The target was ferredoxin:thioredoxin reductase from the Asgard group.

Target sequence: MKEKTAEDVSKYVKQVADKRGWILHPNDDGTLDMLVDGLKDYYNRVGYFNCPCRDSYEDMKFDRDIMCPCDYAQPDIDEFGRCYCALFLDPDFDFKVEIEMIPERRPEEKW

Starting nanobody (both chains numbered sequentially): QVQLQESGGGLVQAGGSLRLSCAASGSIFAPPRMGWYRQAPGKEREQVAGITSAGTTNYADSVKGRFTISRDNDTVYLQMNSLKPEDTAVYYCAASRNPFATSVESMAYWGQGTQVTVSS

Predicted starting complex, target first:
Amino acid sequence: MKEKTAEDVSKYVKQVADKRGWILHPNDDGTLDMLVDGLKDYYNRVGYFNCPCRDSYEDMKFDRDIMCPCDYAQPDIDEFGRCYCALFLDPDFDFKVEIEMIPERRPEEKW
Amino acid sequence: QVQLQESGGGLVQAGGSLRLSCAASGSIFAPPRMGWYRQAPGKEREQVAGITSAGTTNYADSVKGRFTISRDNDTVYLQMNSLKPEDTAVYYCAASRNPFATSVESMAYWGQGTQVTVSS
């Protein structure tokens, strides 16, 4: 398996955001870098982009719904303006609102 | 996945200082959020201080100016100065993969705790 760099992952998430009509979290305080590093480390460990804010079963069969972009990203962005890890945001996201954790949309049986 | 081990607790007189350490292990990358929490007898566990892997810190009002959280990769420290008897508690290290986690309920990984006792 060829390892990915932070640059590779940054390009990937940008392409996802552009395709879906989302924007990426700003990096003013290093948040984007943290999320990108988490995706990179998961990919280099398990071979897929597991959500950086969720634990992995380390088996794609059980993690398909939380491979980035996860199945819950669009509904969370529609409801809260952001996905669970805040990597992806609504283009109209109000940065004056303090970012807090949002509820987990993943069904409990998959936790 | 992430295992946390605290050290540095003990007995100290009021006005004294202690430095707590917490080592994280078993993670494939440094946890985005780490923090210190405390629980006094008969009270609920509360946040004392938090720090992100990018170095952003926050503190409870009751410890601002007296306590300093810092981080060196997988190890987080709490320098506690000007200790008061009301600081007596079990201190817990905690971590989360979510950089926005701050509440007790949002932290995923916990250490076993270390006792800090401040005598008058």

All structures and binding effects described here were predicted by computation, not measured in experiments.

## Phe100Ser

Binder Phe100, in CDR3, packed against target His25, Thr31, Ala86 and Ile99. Its replacement by serine was strongly disfavored by the calculation. The mutant could not be placed reliably on the target, probably because a small polar side chain left this largely nonpolar patch uncovered.

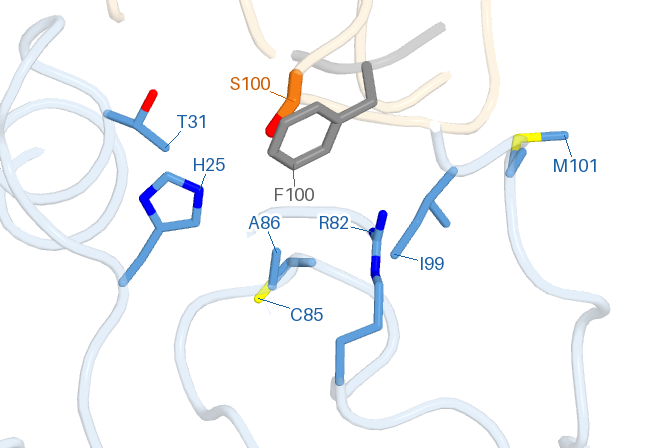
Phe100Ser, with the old side chain in gray, the new one in orange, and target residues including His25, Thr31, Ala86 and Ile99 in blue. Throughout, dashed lines are the polar contacts of just the one model drawn; some don't hold up in repeat predictions, and the text doesn't count them.

## Asn98Arg

Asn98, also in CDR3, lay against target Cys53 and Met101. The calculation disfavored arginine here. No dependable binding geometry emerged, suggesting that a long, charged side chain fitted poorly between these sulfur-containing residues.

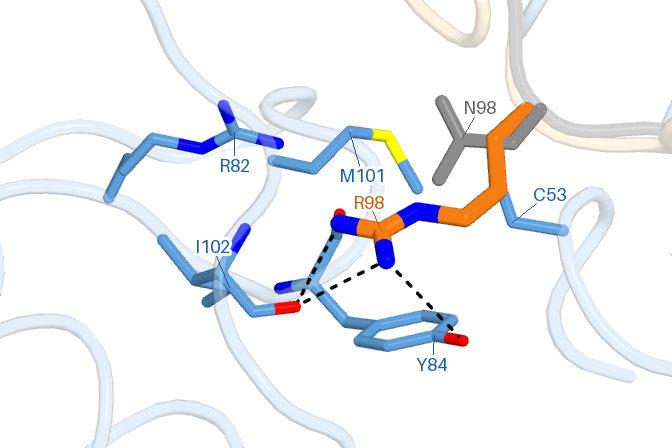
Asn98Arg with target Cys53, Tyr84 and Met101.

## Arg97Tyr

Arg97 of CDR3 contacted target Cys53 and Arg54 and formed a salt bridge with Asp55. The tyrosine mutant was heavily disfavored. Its position on the target was uncertain, and removing the charge pair may have cost an anchor that nothing else in this sequence replaced.

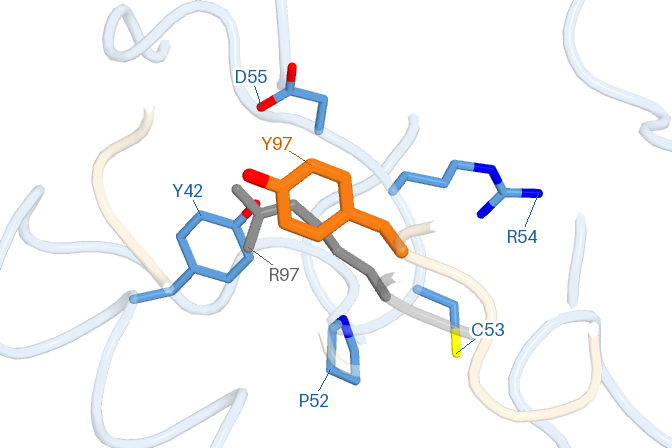
Arg97Tyr with target Cys53, Arg54 and Asp55.

## Ala108Arg

Ala108 in CDR3 had no consistent contact with the target. Arginine was favored, and this mutant became the parent sequence. The new side chain only grazed target Asp55 and Trp111, but binder Asn98 gained a hydrogen bond to the backbone of target Tyr84, and binder Ile28 and Phe100 reached target Asp41 and Glu100, respectively. Attraction to the acidic Asp55 may have helped seat the loop.

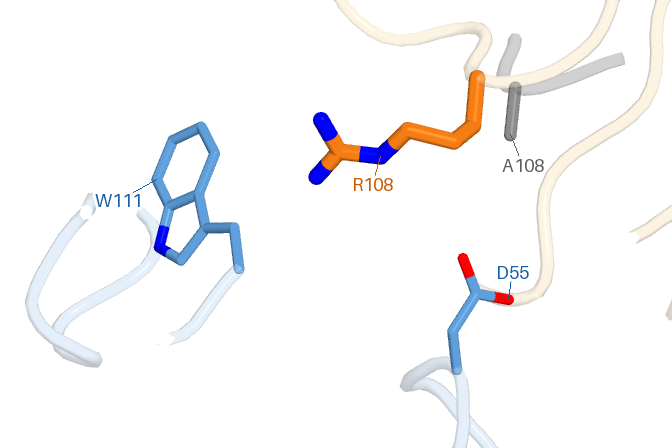
Ala108Arg with target Asp55 and Trp111.

## Ser53Leu

Ser53, in CDR2, made marginal contact with target Met34. The calculation disfavored leucine relative to the parent sequence. Although it packed against Met34, binder Ala54 lost its hold on that residue, and binder Ile28 and Phe29 separated from target Asp41 and Gly38. The added bulk apparently displaced existing packing.

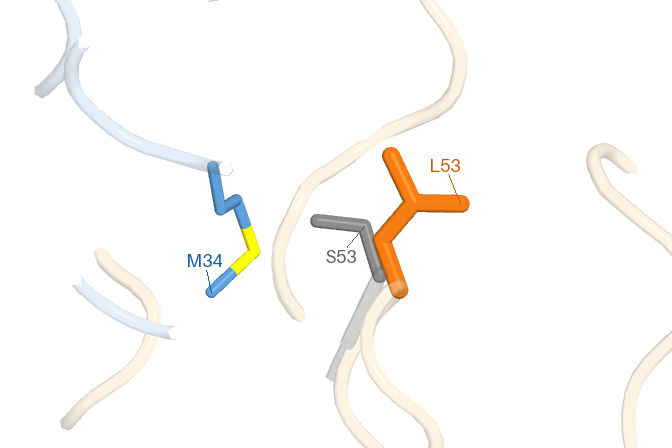
Ser53Leu with target Met34.

## Ala54Lys

The neighboring Ala54 rested on target Gly30 and Met34. Mutation to lysine was disfavored. Lysine contacted target Asp33 and Met34 and formed a salt bridge with Asp37, while binder Phe100 shifted from target Glu100 toward His25 and Thr31, and binder Ile28 left target Asp41. A probably exposed charge pair seemed insufficient to offset this rearrangement.

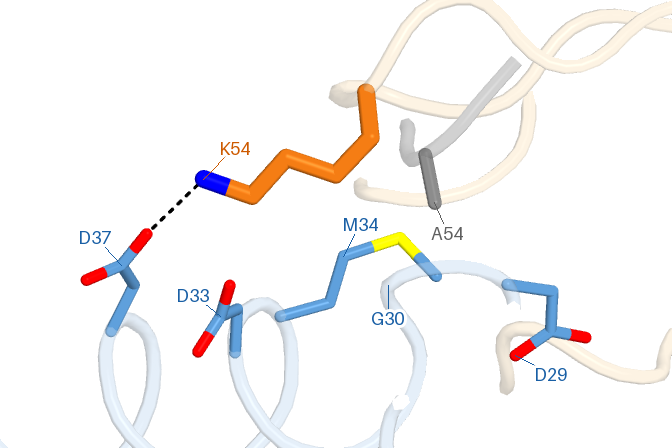
Ala54Lys with target Gly30, Asp33, Met34 and Asp37.

## Phe100Asp

In the parent sequence, Phe100 packed against target Ala86, Ile99 and Glu100. Aspartate was disfavored by a wide margin. As with serine, no reliable complex was obtained. Both results pointed to a need for nonpolar bulk, and target Glu100 may also have repelled the new carboxylate.

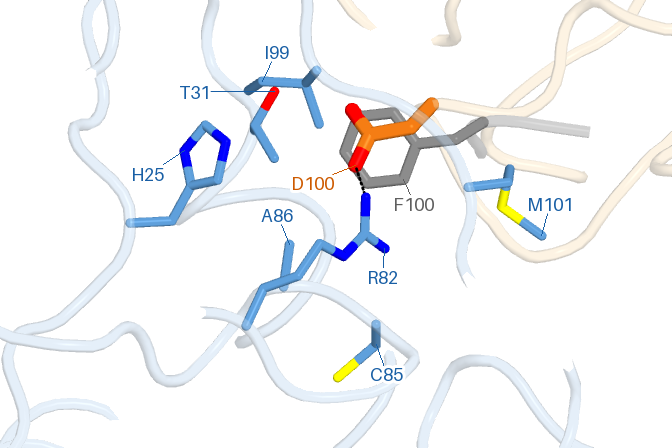
Phe100Asp with target Thr31, Ala86, Ile99 and Met101.

## Asn98Tyr

Asn98 hydrogen-bonded to the backbone of target Tyr84 and touched Met101. The calculation strongly disfavored tyrosine. The ring nevertheless packed against target Cys53, Tyr84, Glu100 and Met101, with hydrogen bonds to Arg82 and the backbones of Tyr84 and Glu100. In CDR1, binder Ile28 lost target Asp41 and Arg45, while binder Phe29 exchanged target Gly38 for Arg45. Like arginine, tyrosine may have been too large to fit without disturbing the interface.

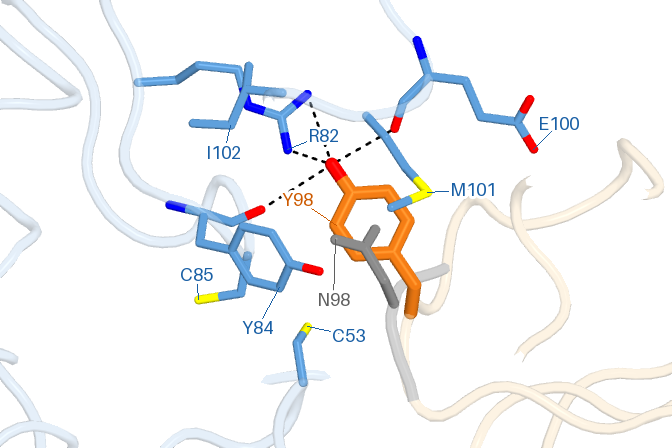
Asn98Tyr with target Cys53, Arg82, Tyr84, Glu100 and Met101.

## Phe29Gly

Phe29, in CDR1, lay across target Gly38, Asp41, Tyr42 and Pro52. Glycine was favored by the calculation and was carried into the parent sequence. It scarcely touched Asp41, but binder Ile28 reached target Glu58. Binder Arg97 gave up its salt bridge with target Asp55, instead packing on Tyr42 and hydrogen-bonding to the Pro52 backbone. Although binder Asn98 and Phe100 lost their links to target Tyr84 and Glu100, removing the ring may have let the loops settle more comfortably.

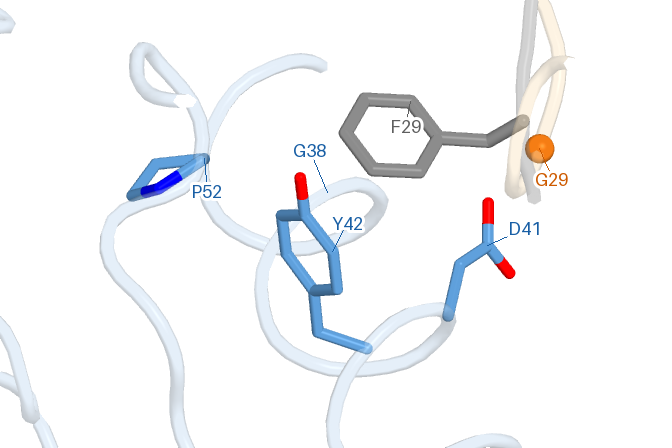
Phe29Gly with target Gly38, Asp41, Tyr42 and Pro52.

## Arg97Phe

Arg97 now packed against target Tyr42, Cys53, Arg54 and Asp55, hydrogen-bonding to Tyr42 and the Pro52 backbone. The phenylalanine mutant was strongly disfavored. The ring retained the packing on Cys53, Arg54 and Asp55 but could form neither hydrogen bond. Target Asp55 also lost a salt bridge with binder Arg108 and a hydrogen bond with binder Tyr109. These polar losses apparently outweighed gains that included a bond from the binder's Ile28 backbone to target Arg45.

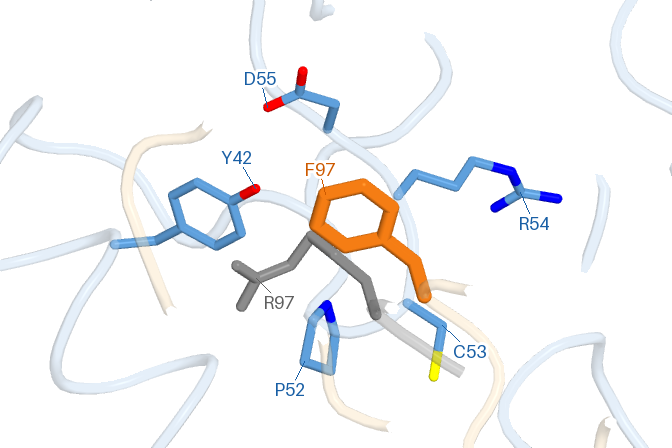
Arg97Phe with target Tyr42, Pro52, Cys53, Arg54 and Asp55.

## Ile28Gln

Ile28 of CDR1 sat against target Asp41, Tyr42, Arg45 and Glu58. The calculation disfavored glutamine heavily. It hydrogen-bonded to target Tyr42 and the Ser56 backbone but lost the original packing. Despite its charged residues, this surface appeared to prefer a hydrophobic partner for its aromatic ring and side-chain carbons.

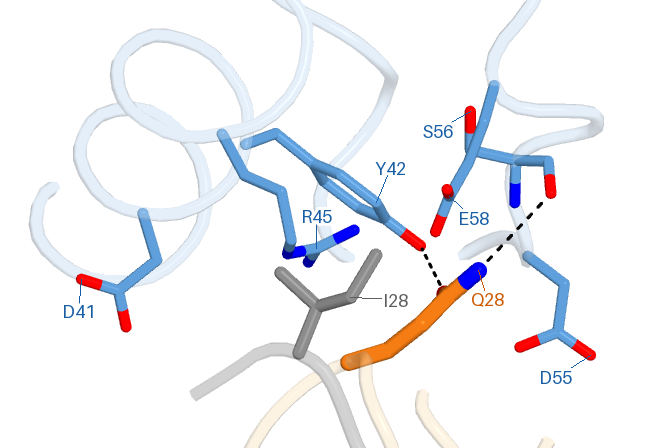
Ile28Gln with target Asp41, Tyr42, Arg45, Ser56 and Glu58.

## Pro32Leu

Pro32, in CDR1, only brushed target Met34. Leucine was neither favored nor disfavored, and the parent sequence was kept. It packed against target Met34 and Pro52, and binder Phe100 regained target Glu100, but the added contact brought no evident benefit.

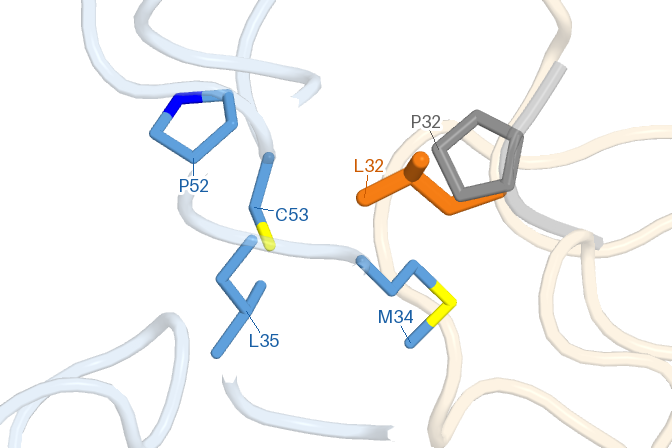
Pro32Leu with target Met34 and Pro52.

## Arg97Phe + Ser106Asp

This mutant altered both Arg97, with its packing and hydrogen bonds around target Tyr42 and Pro52 through Asp55, and Ser106, a CDR3 residue touching target Met101. The pair was strongly disfavored. Binder Phe97 packed as before and Asp106 stayed against Met101, while target Asp55 again lost its bonds to binder Arg108 and Tyr109. The resemblance to Arg97Phe alone suggested the same uncompensated polar losses.

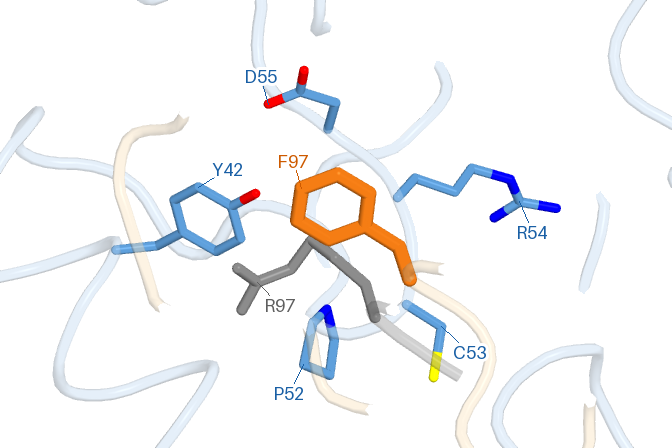
The Arg97Phe mutation of this pair, with target Tyr42, Pro52, Cys53, Arg54 and Asp55.

## Pro32Leu + Arg97Phe

Here Pro32, barely in reach of target Met34, was changed together with Arg97, which bonded to target Tyr42 and Pro52. The calculation favored the combination, making it the parent sequence. Binder Leu32 packed on target Met34 and Pro52, and binder Phe97 on Cys53, Arg54 and Asp55. Binder Ile28 left target Asp41, gaining packing on Ser56 and backbone hydrogen bonds to Arg45 and Asp55. Binder Arg108 still lost its salt bridge, and Ser106 its packing.

Neither mutation had helped alone. Together they may have formed a continuous nonpolar surface over target Pro52 and Cys53, with the CDR1 backbone supplying a replacement partner for Asp55.

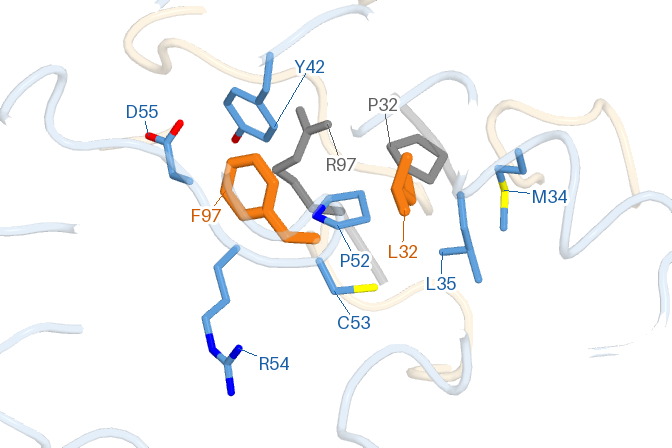
Pro32Leu + Arg97Phe with target Met34, Pro52, Cys53, Arg54 and Asp55.

## Ser106Asp

Ser106 by now had only a glancing contact with target Met101. The calculation was essentially indifferent to aspartate, which was not adopted. It packed against Met101 while binder Phe100 lost target Glu100, possibly an even trade.

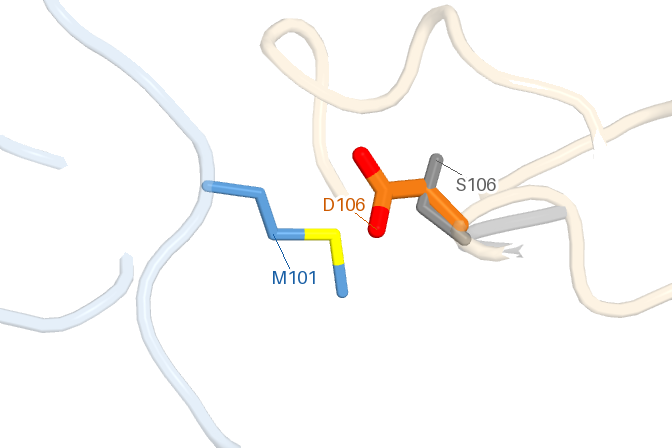
Ser106Asp with target Met101.

## Thr56Ile

Thr56, in CDR2, lightly touched target Asp29. Isoleucine made little difference in the calculation, and the parent sequence stood. It packed against Asp29, but a nonpolar contact with a peripheral acidic residue probably offered little.

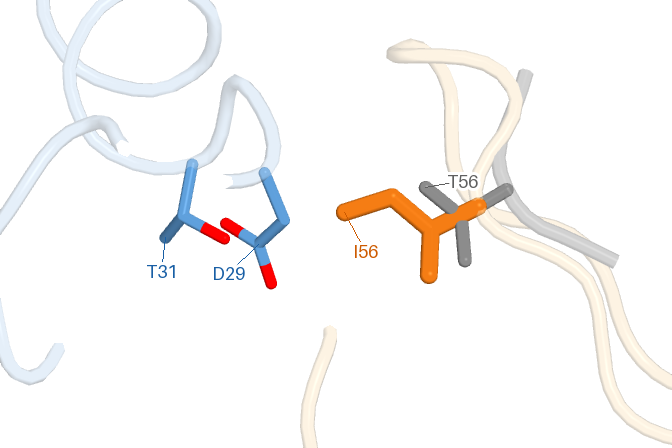
Thr56Ile with target Asp29 and Thr31.

## Overall design and target preferences

The best design carried Phe29Gly + Pro32Leu + Arg97Phe + Ala108Arg. It was strongly favored over the starting nanobody, and its interface was predicted with confidence.

Final sequence: QVQLQESGGGLVQAGGSLRLSCAASGSIGAPLRMGWYRQAPGKEREQVAGITSAGTTNYADSVKGRFTISRDNDTVYLQMNSLKPEDTAVYYCAASFNPFATSVESMRYWGQGTQVTVSS

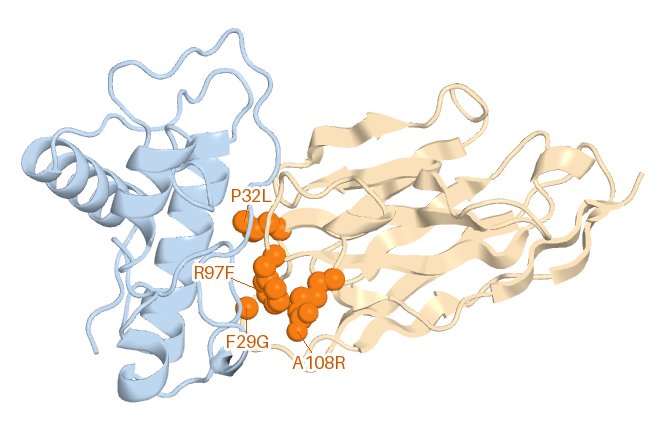
The final complex, with the target in pale blue, the binder in pale orange and the mutated side chains as orange spheres.

The predictions favored an interface carried by CDR1 and CDR3. Binder position 100 called for a large hydrophobic side chain against target Ala86, Ile99 and Met101, and position 28 for a nonpolar one against target Tyr42 and Arg45. Position 98 suited a compact asparagine bonded to the target's Tyr84 backbone. Glycine was preferred at binder position 29, where its backbone ultimately bonded to target Asp55, and arginine at 108, beside target Trp111. Leucine at 32 and phenylalanine at 97, covering target Met34 and Pro52 through Asp55, were favored only as a pair.

The predictions argued against small polar or acidic residues at binder position 100, glutamine at 28, larger side chains at 53, 54 and 98, and an aromatic ring at 97 without Leu32. New contacts made by a mutated residue were a poor guide unless the rest of the interface also held together.